Recognizing a charged surface on a ribosome recycling factor domain

A surface rich in lysine, arginine and glutamate poses a chemical problem: its side chains are flexible and well hydrated, and a binder must repay the cost of displacing their water. The site studied here, on a bacterial ribosome recycling factor domain-containing protein, combined a charged helix with neighboring strands and loops. The binder was an antibody Fv. All structures and outcomes below came from computation, and none was checked by experiment.

Target sequence: MESTIESLKRDLSTIHAGRVSPSMLDNVKVDYYGNPSPINQVANISTPEPQLLAISPWEKKMIKEIERSLQAANLGFSISNDGNIIRAVTPPFTEKRDVKIM

Starting antibody: VH: QVQLLESGGKLVKPGGSLRLSCAASGFTFSKDEMIWIRQAPGKGLEWISYINSKNGHKIYADSLMGRFTISRDNAKNSLYLQMNSLRTEDTAVYYCARNKFEFLSSTQPALYLDHWGQGTLVTVSS VL: DIVMTQSPLSLPVTPGEPASISCRSSQSLVDRDGDNWLEWYLQKPGQSPQLLIYLASNRASGVPDRFSGSGSGTDFTLKISRVEAEDAGVYYCMQDSQPPRTFGGGTKVEIK

The two are predicted to dock like this:
């Protein structure tokens, strides 16, 4: 029984406990036919789960440009694309167990 | 077998209104974007309007000047075009078409109008 | 709007002979991945249009291999290696590079 490990897990959860919000993407620009456009002007953005942003393109043709812009922004999301919707997920906590306490 | 069937075209006086329907069968209608295209008698093809499969986003040709509204009912497998303030230049055969999207091999996207209805004639005349 | 210009306007062809239809766009149709957003459609007499070619050179399902598309940028060609009677109709190119989508004026292929 290791209470030090549980305390560290709580600290990691607190650091990463923020819920995602569509506003996290406010500065992402998508190349809309040569025009840099805010992502919320080319897609609907929702939060079906606390750690998940779902990006639904207004035009399916734009899905590749939207994904490219999200990856280039490098906001710490795991990005996946099923051809219909782009999913941006915060990384799993199990990959964040090491904490630098300096 | 994919089928699209337009209906509702008829003779209408200028300034009038008309609603066109497109009945879909043989595919999962709710998965595909849909488009209206028209062809004036003896003329070429003109793209009119687009609607997304799920989120309901709509795009119109500027030439329509806000007079037309595209809509869909996924439960009834139906696409609609509401036409208001009709003008003689709106005289045309109106087609609905399926806007098929897919990724080809090596993640290359493709988009094309793979199925068209047979069209419905709208005549706007005094 | 991108203007699509086709030539010739009318093309009489003897059955069994080749045919070639040109389509020129007022702007490049190439995206940043090198894909050309150009499609070809055939409208047979009394019928609705049908897809022949997408992305400039890909044949749609069920289209005979006598049809081929080529070109890049602003200049595109549809070729029919041996024209058959059923190939008669009006051929349209369409661009999907920039909204609004626009069609060429059409090329009427007539069988002599």
């Amino acid at each position: 029984m290791e209470s030090t490990i549980e305390s560290l897990k709580r600290d990691l959860s607190t650091i990463h406990a923020g819920r995602v919000s569509p506003s996290m993407l406010d500065n992402v620009k998508v190349d809309y036919y040569g025009n840099p456009s805010p992502i919320n002007q080319v897609a609907n953005i929702s939060t079906p789960e606390p750690q998940l942003l779902a990006i639904s393109p207004w035009e399916k043709k734009m899905i590749k440009e939207i994904e490219r812009s999200l990856q280039a922004a490098n906001l710490g999301f795991s990005i996946s694309n099923d051809g219909n919707i782009i999913r941006a997920v915060t990384p799993p906590f199990t990959e964040k167990r090491d904490v630098k306490i300096m | 077998q994919v089928q699209l069937l337009e209906s509702g075209g008829k003779l209408v006086k200028p300034g009038g209104s008309l609603r066109l329907s497109c009945a879909a069968s043989g595919f999962t209608f709710s998965k595909d974007e849909m488009i209206w295209i028209r062809q004036a008698p003896g003329k070429g093809l003109e793209w009119i309007s687009y609607i997304n499969s799920k989120n309901g986003h709509k795009i119109y040709a500027d030439s329509l000047m806000g007079r037309f509204t595209i809509s869909r009912d996924n439960a009834k497998n139906s696409l609609y075009l509401q036409m208001n303030s009709l003008r003689t230049e709106d005289t045309a055969v109106y087609y609905c078409a399926r806007n098929k999207f897919e990724f080809l091999s090596s993640t290359q996207p493709a988009l094309y109008l793979d199925h068209w209805g047979q069209g419905t004639l709208v005549t706007v005349s005094s | 709007d991108i203007v699509m210009t086709q030539s010739p306007l009318s093309l009489p062809v003897t059955p069994g002979e080749p045919a070639s239809i040109s389509c020129r766009s007022s702007q490049s149709l190439v995206d940043r991945d090198g894909d050309n957003w150009l499609e070809w459609y055939l409208q047979k007499p009394g019928q609705s249009p049908q897809l022949l070619i997408y992305l400039a050179s890909n044949r749609a399902s069920g289209v005979p291999d006598r049809f081929s598309g080529s070109g890049s940028g602003t200049d595109f060609t549809l070729k029919i290696s041996r024209v058959e009677a059923e190939d008669a109709g009006v051929y349209y190119c369409m661009q999907d590079s920039q909204p609004p989508r626009t069609f060429g004026g059409g090329t009427k292929v007539e069988i002599k």

Numbering runs sequentially along each chain, not by an antibody convention. Each variant was compared with its parent, the best design up to that point.

The first variant was heavy N52F/H57I. Heavy N52 had hydrogen-bonded to the backbone of target P57 and W58, and heavy H57 had rested against W58. The variant was predicted to bind more weakly. Both new side chains touched W58, and the phenylalanine also reached target E59, but the asparagine's hydrogen bonds vanished, as did those from heavy Y50 and N55 to the same backbone. Nonpolar contact apparently did not repay the loss.

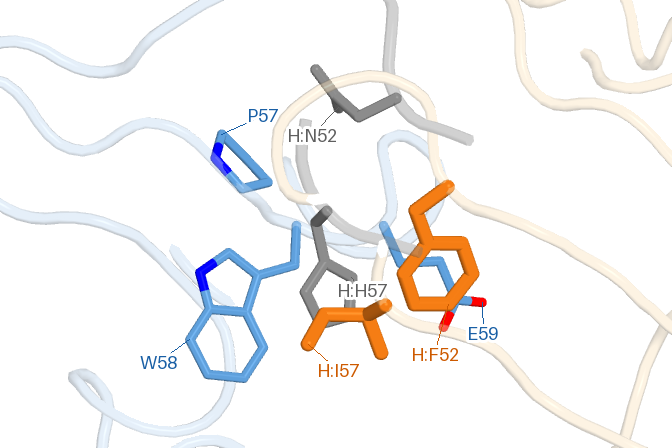
Heavy N52F/H57I beside target P57, W58 and E59, with old side chains gray, new ones orange and target residues blue. Dashes in these pictures mark polar contacts in a single prediction; some don't hold up in repeat predictions, and the text doesn't count them.

Heavy F101I with light D96S changed a ring lying against target K60, I63 and G83 and an aspartate salt-bridged to target K61. This was a much poorer predicted binder. The isoleucine reached only K60, the serine hardly met K61, and light R32 lost its salt bridge to target D31. Either the smaller hydrophobe or the missing charge could have contributed.

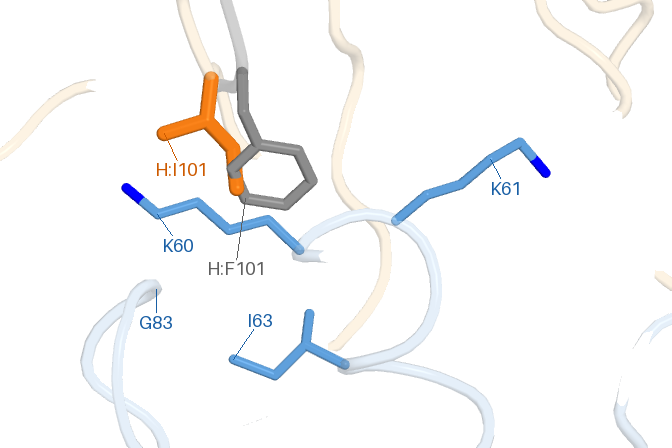
Heavy F101I with target K60, K61, I63 and G83.

Light W37D/P99D placed carboxylates where the tryptophan had touched target K61 and the proline target Y33. Predicted binding was far weaker, and no reliable complex emerged. With no contacts to inspect, one could only infer that these positions were poorly suited to charges that are costly to dehydrate.

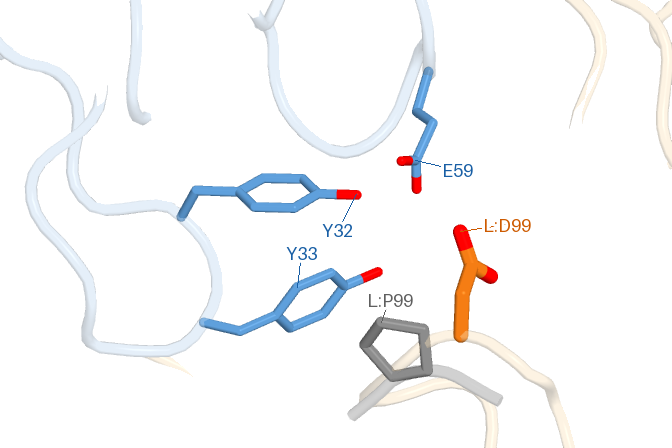
Light P99D with target Y32, Y33 and E59.

Heavy N55T was paired with light Q98P. The asparagine had hydrogen-bonded to target S56 and the P57 backbone, while the glutamine had leaned on target Y33. The pair was predicted to bind more tightly and was carried forward. Threonine nestled against target N44, S56 and W58, proline kept the Y33 contact, and heavy N52 and K54 gained packing against W58 and S56, respectively. A snug fit may have outweighed the lost hydrogen bonds, although proline could also have helped by stiffening its loop.

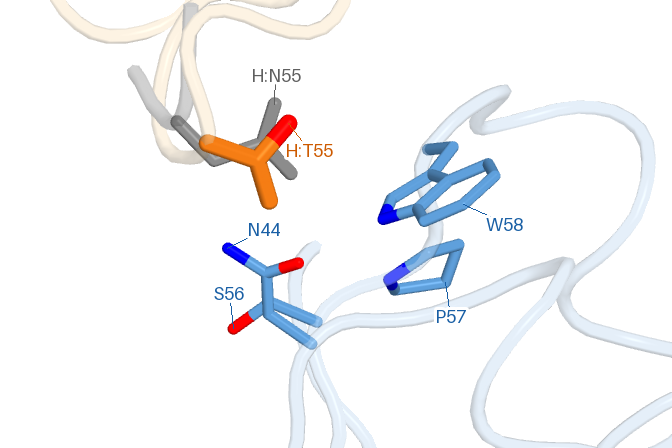
Heavy N55T with target N44, S56, P57 and W58.

Next came heavy Y50V with light D96N. The tyrosine had bonded to the backbone of target W58 and touched E59; the aspartate in this parent made only a backbone hydrogen bond with target K61. A better predicted binder resulted and became the parent. Valine had no lasting target contact and asparagine only grazed K61, so the contacts did not explain the gain. The light 96 charge was evidently dispensable here.

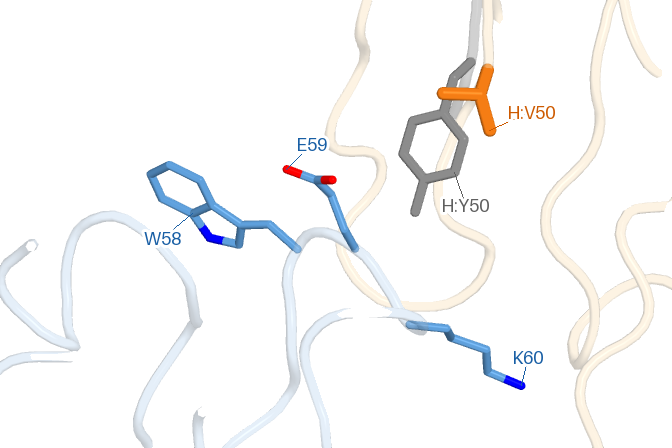
Heavy Y50V with target W58, E59 and K60.

Heavy P109V/L111F altered the residues lying against target K64 and K61, respectively. The variant was predicted to bind much more weakly. Valine still met K64, but the new ring spread across target K60, K61 and I63, and heavy F101 lost I63. This suggested that the ring competed with its neighbor for space.

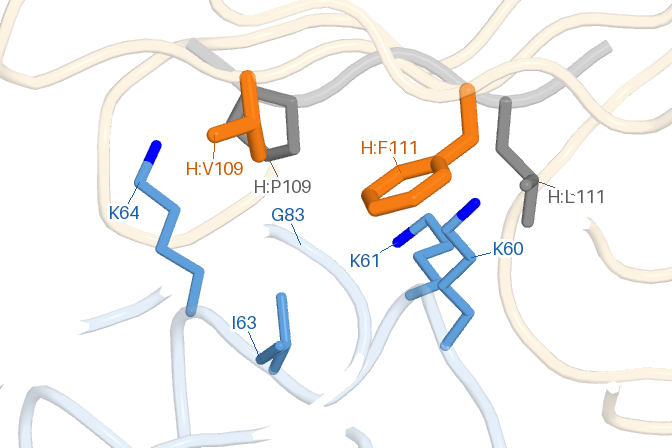
Heavy P109V/L111F with target K60, K61, I63, K64 and G83.

In heavy T55I with light D33E, the threonine had fitted against target N44, S56 and W58, and the aspartate had formed salt bridges with target K64 and R68. The outcome was a far poorer predicted binder. Isoleucine lost S56, glutamate kept only R68, and heavy N52 and K54 lost packing contacts. Both side chains had grown, perhaps beyond what the local geometry allowed.

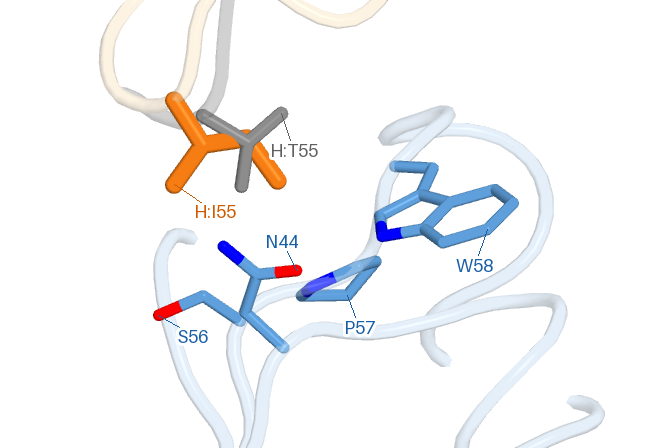
Heavy T55I with target N44, S56, P57 and W58.

Heavy E33R with light R32H replaced a glutamate hydrogen-bonded to the backbone of target K60 and an arginine bridging target D31 and E65, close to R68. Binding was predicted to be much weaker, and the antibody could not be placed with confidence. Plausibly, the new arginine was repelled by K60, while the shorter, largely neutral histidine could not sustain the salt bridges.

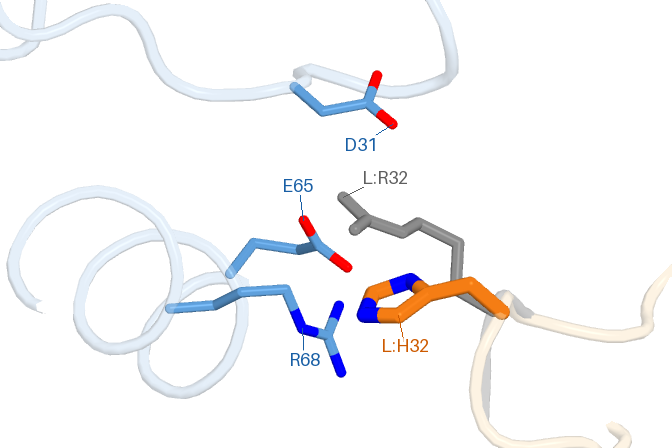
Light R32H, with the variant overlaid on the earlier design's pose, near target D31, E65 and R68.

Heavy P109F with light N96H changed a proline touching target K64 and an asparagine at the fringe of target K61. This variant was predicted to bind more tightly and replaced the parent. Phenylalanine spanned both lysines, whereas histidine remained marginal. Heavy F103 also gained target D82, and light R101 hydrogen-bonded to target Y33, though it now sat near the like charge of K61. Lysine's hydrocarbon stem suits an aromatic face, making the ring a plausible contributor, but its effect was not isolated.

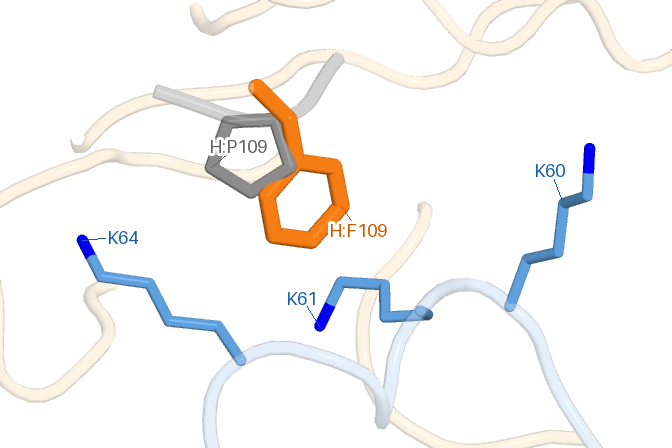
Heavy P109F with target K60, K61 and K64.

Heavy T55N/L111V restored the asparagine where threonine touched target N44 and S56, and shortened a leucine lying along target K60 and K61. It was a poorer predicted binder. Asparagine regained hydrogen bonds to target S56 and P57, and light R101 traded target Y33 for a salt bridge to E59, but valine lost K60 and heavy N52 lost its packing against target W58. The added polar contacts seemed not to offset the lost fit.

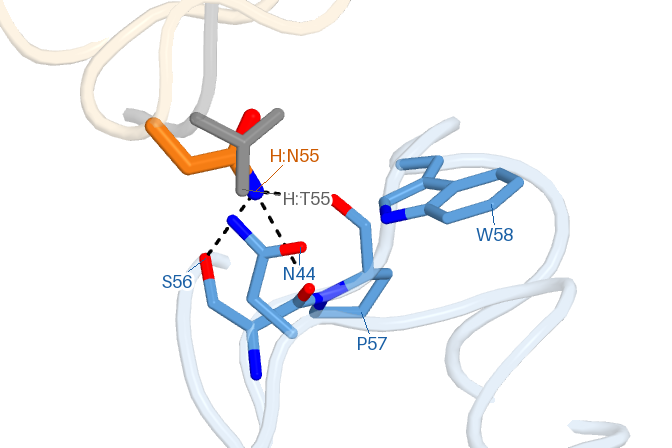
Heavy T55N with target N44, S56, P57 and W58.

Heavy T55S/I59L made conservative changes to the threonine beside target N44 and S56 and the isoleucine against target E59. Predicted binding weakened. Leucine retained E59, but serine only brushed its surroundings, and light R101 lost its bond to target Y33. Threonine's methyl group may have filled a space that serine left open.

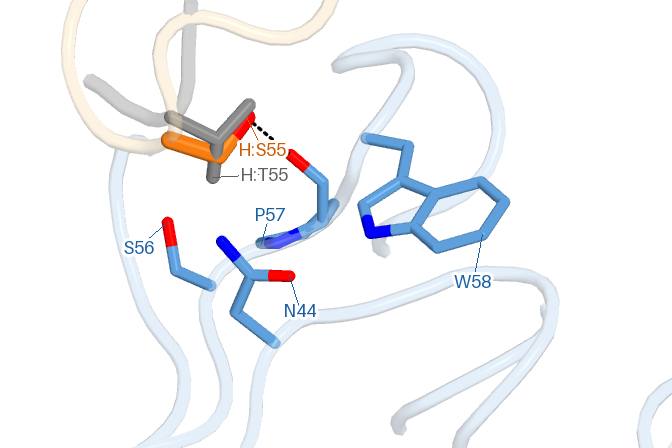
Heavy T55S with target N44, S56, P57 and W58.

Heavy F101W/L111Y enlarged the phenylalanine covering target K60, I63 and G83 and the leucine along K60 and K61. The variant was predicted to bind far more weakly. Tyrosine kept both lysines, but tryptophan only skimmed target K60, D82 and N84. Heavy T107 lost its backbone hydrogen bond with target K64, and heavy F109 lost K61, suggesting that the extra bulk unseated the loop.

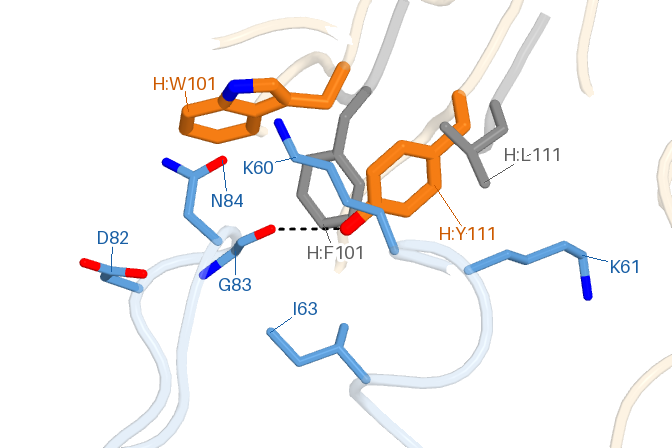
Heavy F101W/L111Y with target K60, K61, I63, D82, G83 and N84.

Heavy N52R accompanied light S97Y. The asparagine had touched target W58 and bonded to its backbone, and the serine had made a backbone hydrogen bond with target Y33. Together they gave a much poorer predicted binder. Tyrosine kept that bond and added packing, while arginine hydrogen-bonded to target P57 and N84 but lay against K60. Charge repulsion and the loss of the W58 bond may have outweighed the new contacts.

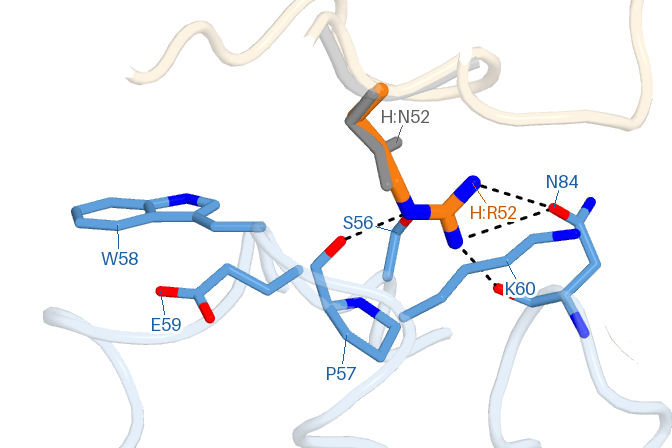
Heavy N52R with target S56, P57, W58, E59, K60 and N84.

Heavy E33Y/N52M replaced the side chains bonded to the backbone of target K60 and W58, respectively. Much weaker binding was predicted, with no dependable binding geometry. The likely cost was the loss of short polar groups able to satisfy the target's main chain.

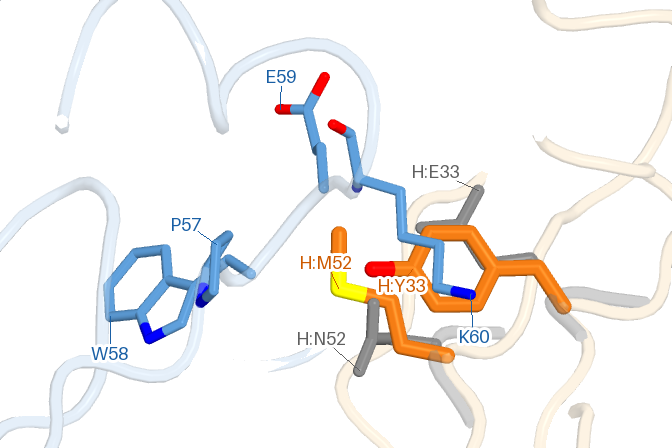
Heavy E33Y/N52M, with the variant overlaid on the earlier design's pose, near target P57, W58, E59 and K60.

Heavy K54D/T55Q changed a lysine resting on target I85 and the threonine against target N44 and S56. The pair was predicted to bind more weakly. Aspartate gave up I85 and only grazed N44 and S56, glutamine found no stable partner, and heavy N52 lost its packing against target W58. The loop seemingly fitted less closely.

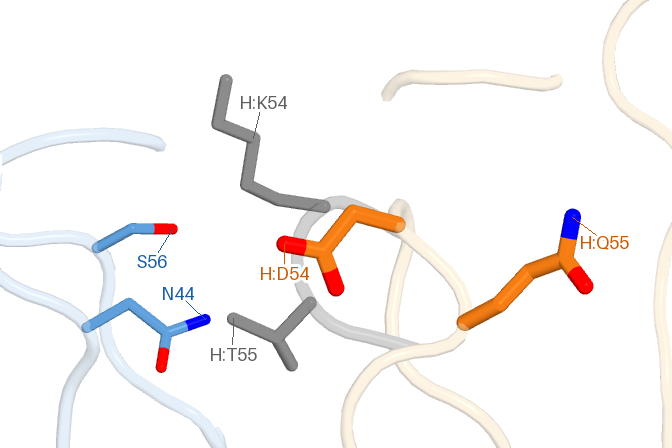
Heavy K54D/T55Q, with the earlier binder overlaid on the new pose, near target N44 and S56.

Light P98Y/P99I replaced both prolines lying against target Y33. This made a poorer predicted binder. Isoleucine kept the contact, but tyrosine scarcely did, and light S97 lost its backbone bond with Y33. The prolines had probably held the loop in a shape that suited the target's ring.

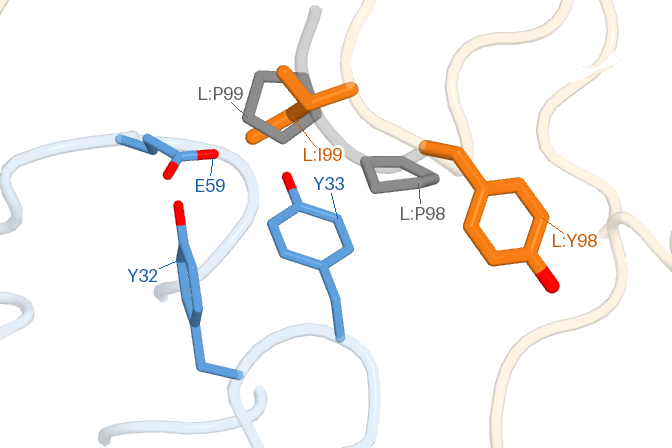
Light P98Y/P99I with target Y32, Y33 and E59.

Light D33Y/S97G removed the aspartate bridging target K64 and R68 and the serine whose backbone bonded with target Y33. Predicted binding was about the same, and the parent was retained. Tyrosine lay against target K64 and E65 and hydrogen-bonded to E65, glycine preserved the backbone bond, and light H96 gained one with target K61. These contacts apparently compensated for the salt bridges.

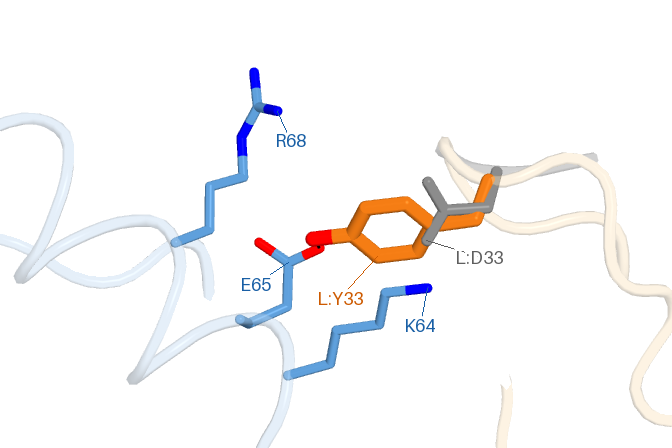
Light D33Y with target K64, E65 and R68.

Heavy T55Q/F109P altered the threonine beside target N44 and S56 and the ring across target K61 and K64. The variant was predicted to bind more weakly. Glutamine again made no lasting contact, and proline reached only K64. Heavy N52, K54 and F103 also lost packing, consistent with a looser fit in both loops.

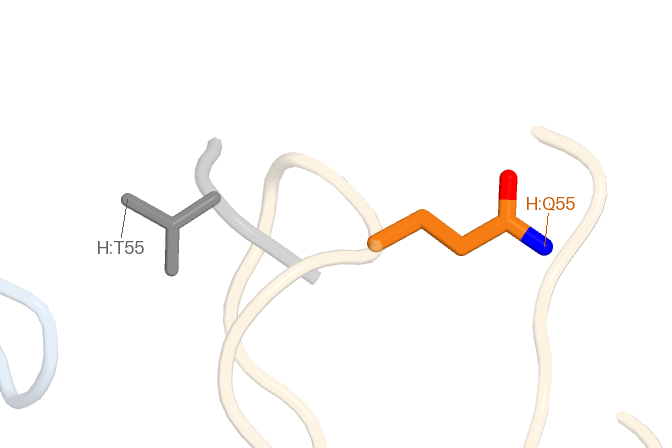
Heavy T55Q, with the earlier binder overlaid on the new pose and no target residue near enough to draw.

The best design overall carried heavy Y50V/N55T/P109F and light D96H/Q98P. It was predicted to bind far more tightly than the starting antibody, with a confidently modelled interface.

Final antibody: VH: QVQLLESGGKLVKPGGSLRLSCAASGFTFSKDEMIWIRQAPGKGLEWISVINSKTGHKIYADSLMGRFTISRDNAKNSLYLQMNSLRTEDTAVYYCARNKFEFLSSTQFALYLDHWGQGTLVTVSS VL: DIVMTQSPLSLPVTPGEPASISCRSSQSLVDRDGDNWLEWYLQKPGQSPQLLIYLASNRASGVPDRFSGSGSGTDFTLKISRVEAEDAGVYYCMQHSPPPRTFGGGTKVEIK

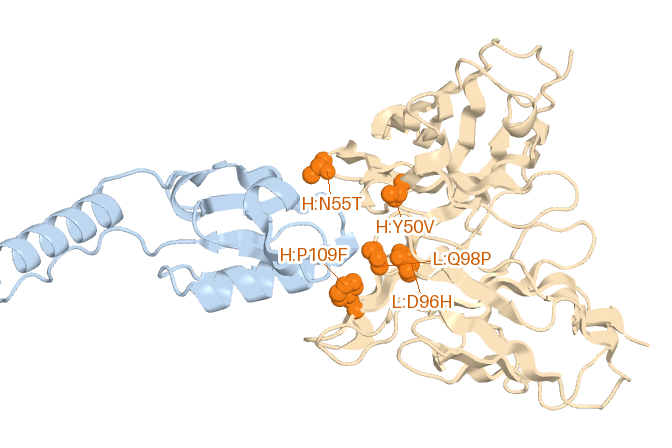
The final complex, with the target pale blue, the binder pale orange and side chains that differ from the start as orange spheres.

Because mutations came in pairs, preferences at single positions remain inferences. The predictions favored treating the target's lysines partly as hydrocarbon, with phenylalanine at heavy 109 across K61 and K64, leucine at heavy 111 along K60 and K61, and tryptophan at light 37 against K61. Phenylalanine at heavy 101 covered target K60, I63 and G83. Short polar side chains, heavy E33 and N52, suited the backbone of target K60 and W58. Compact threonine at heavy 55 fitted target N44 and S56, and prolines at light 98 and 99 suited target Y33. Light R32 complemented target D31 and E65, while light 33 accepted aspartate or tyrosine, and neither the heavy 50 tyrosine nor the light 96 charge was required.

The predictions disfavored arginine near target K60, carboxylates at light 37 and 99, aromatic bulk at heavy 111, and resizing heavy 55 or 101. Additional contacts were a poor bargain when they displaced backbone hydrogen bonds or the packing of neighboring residues.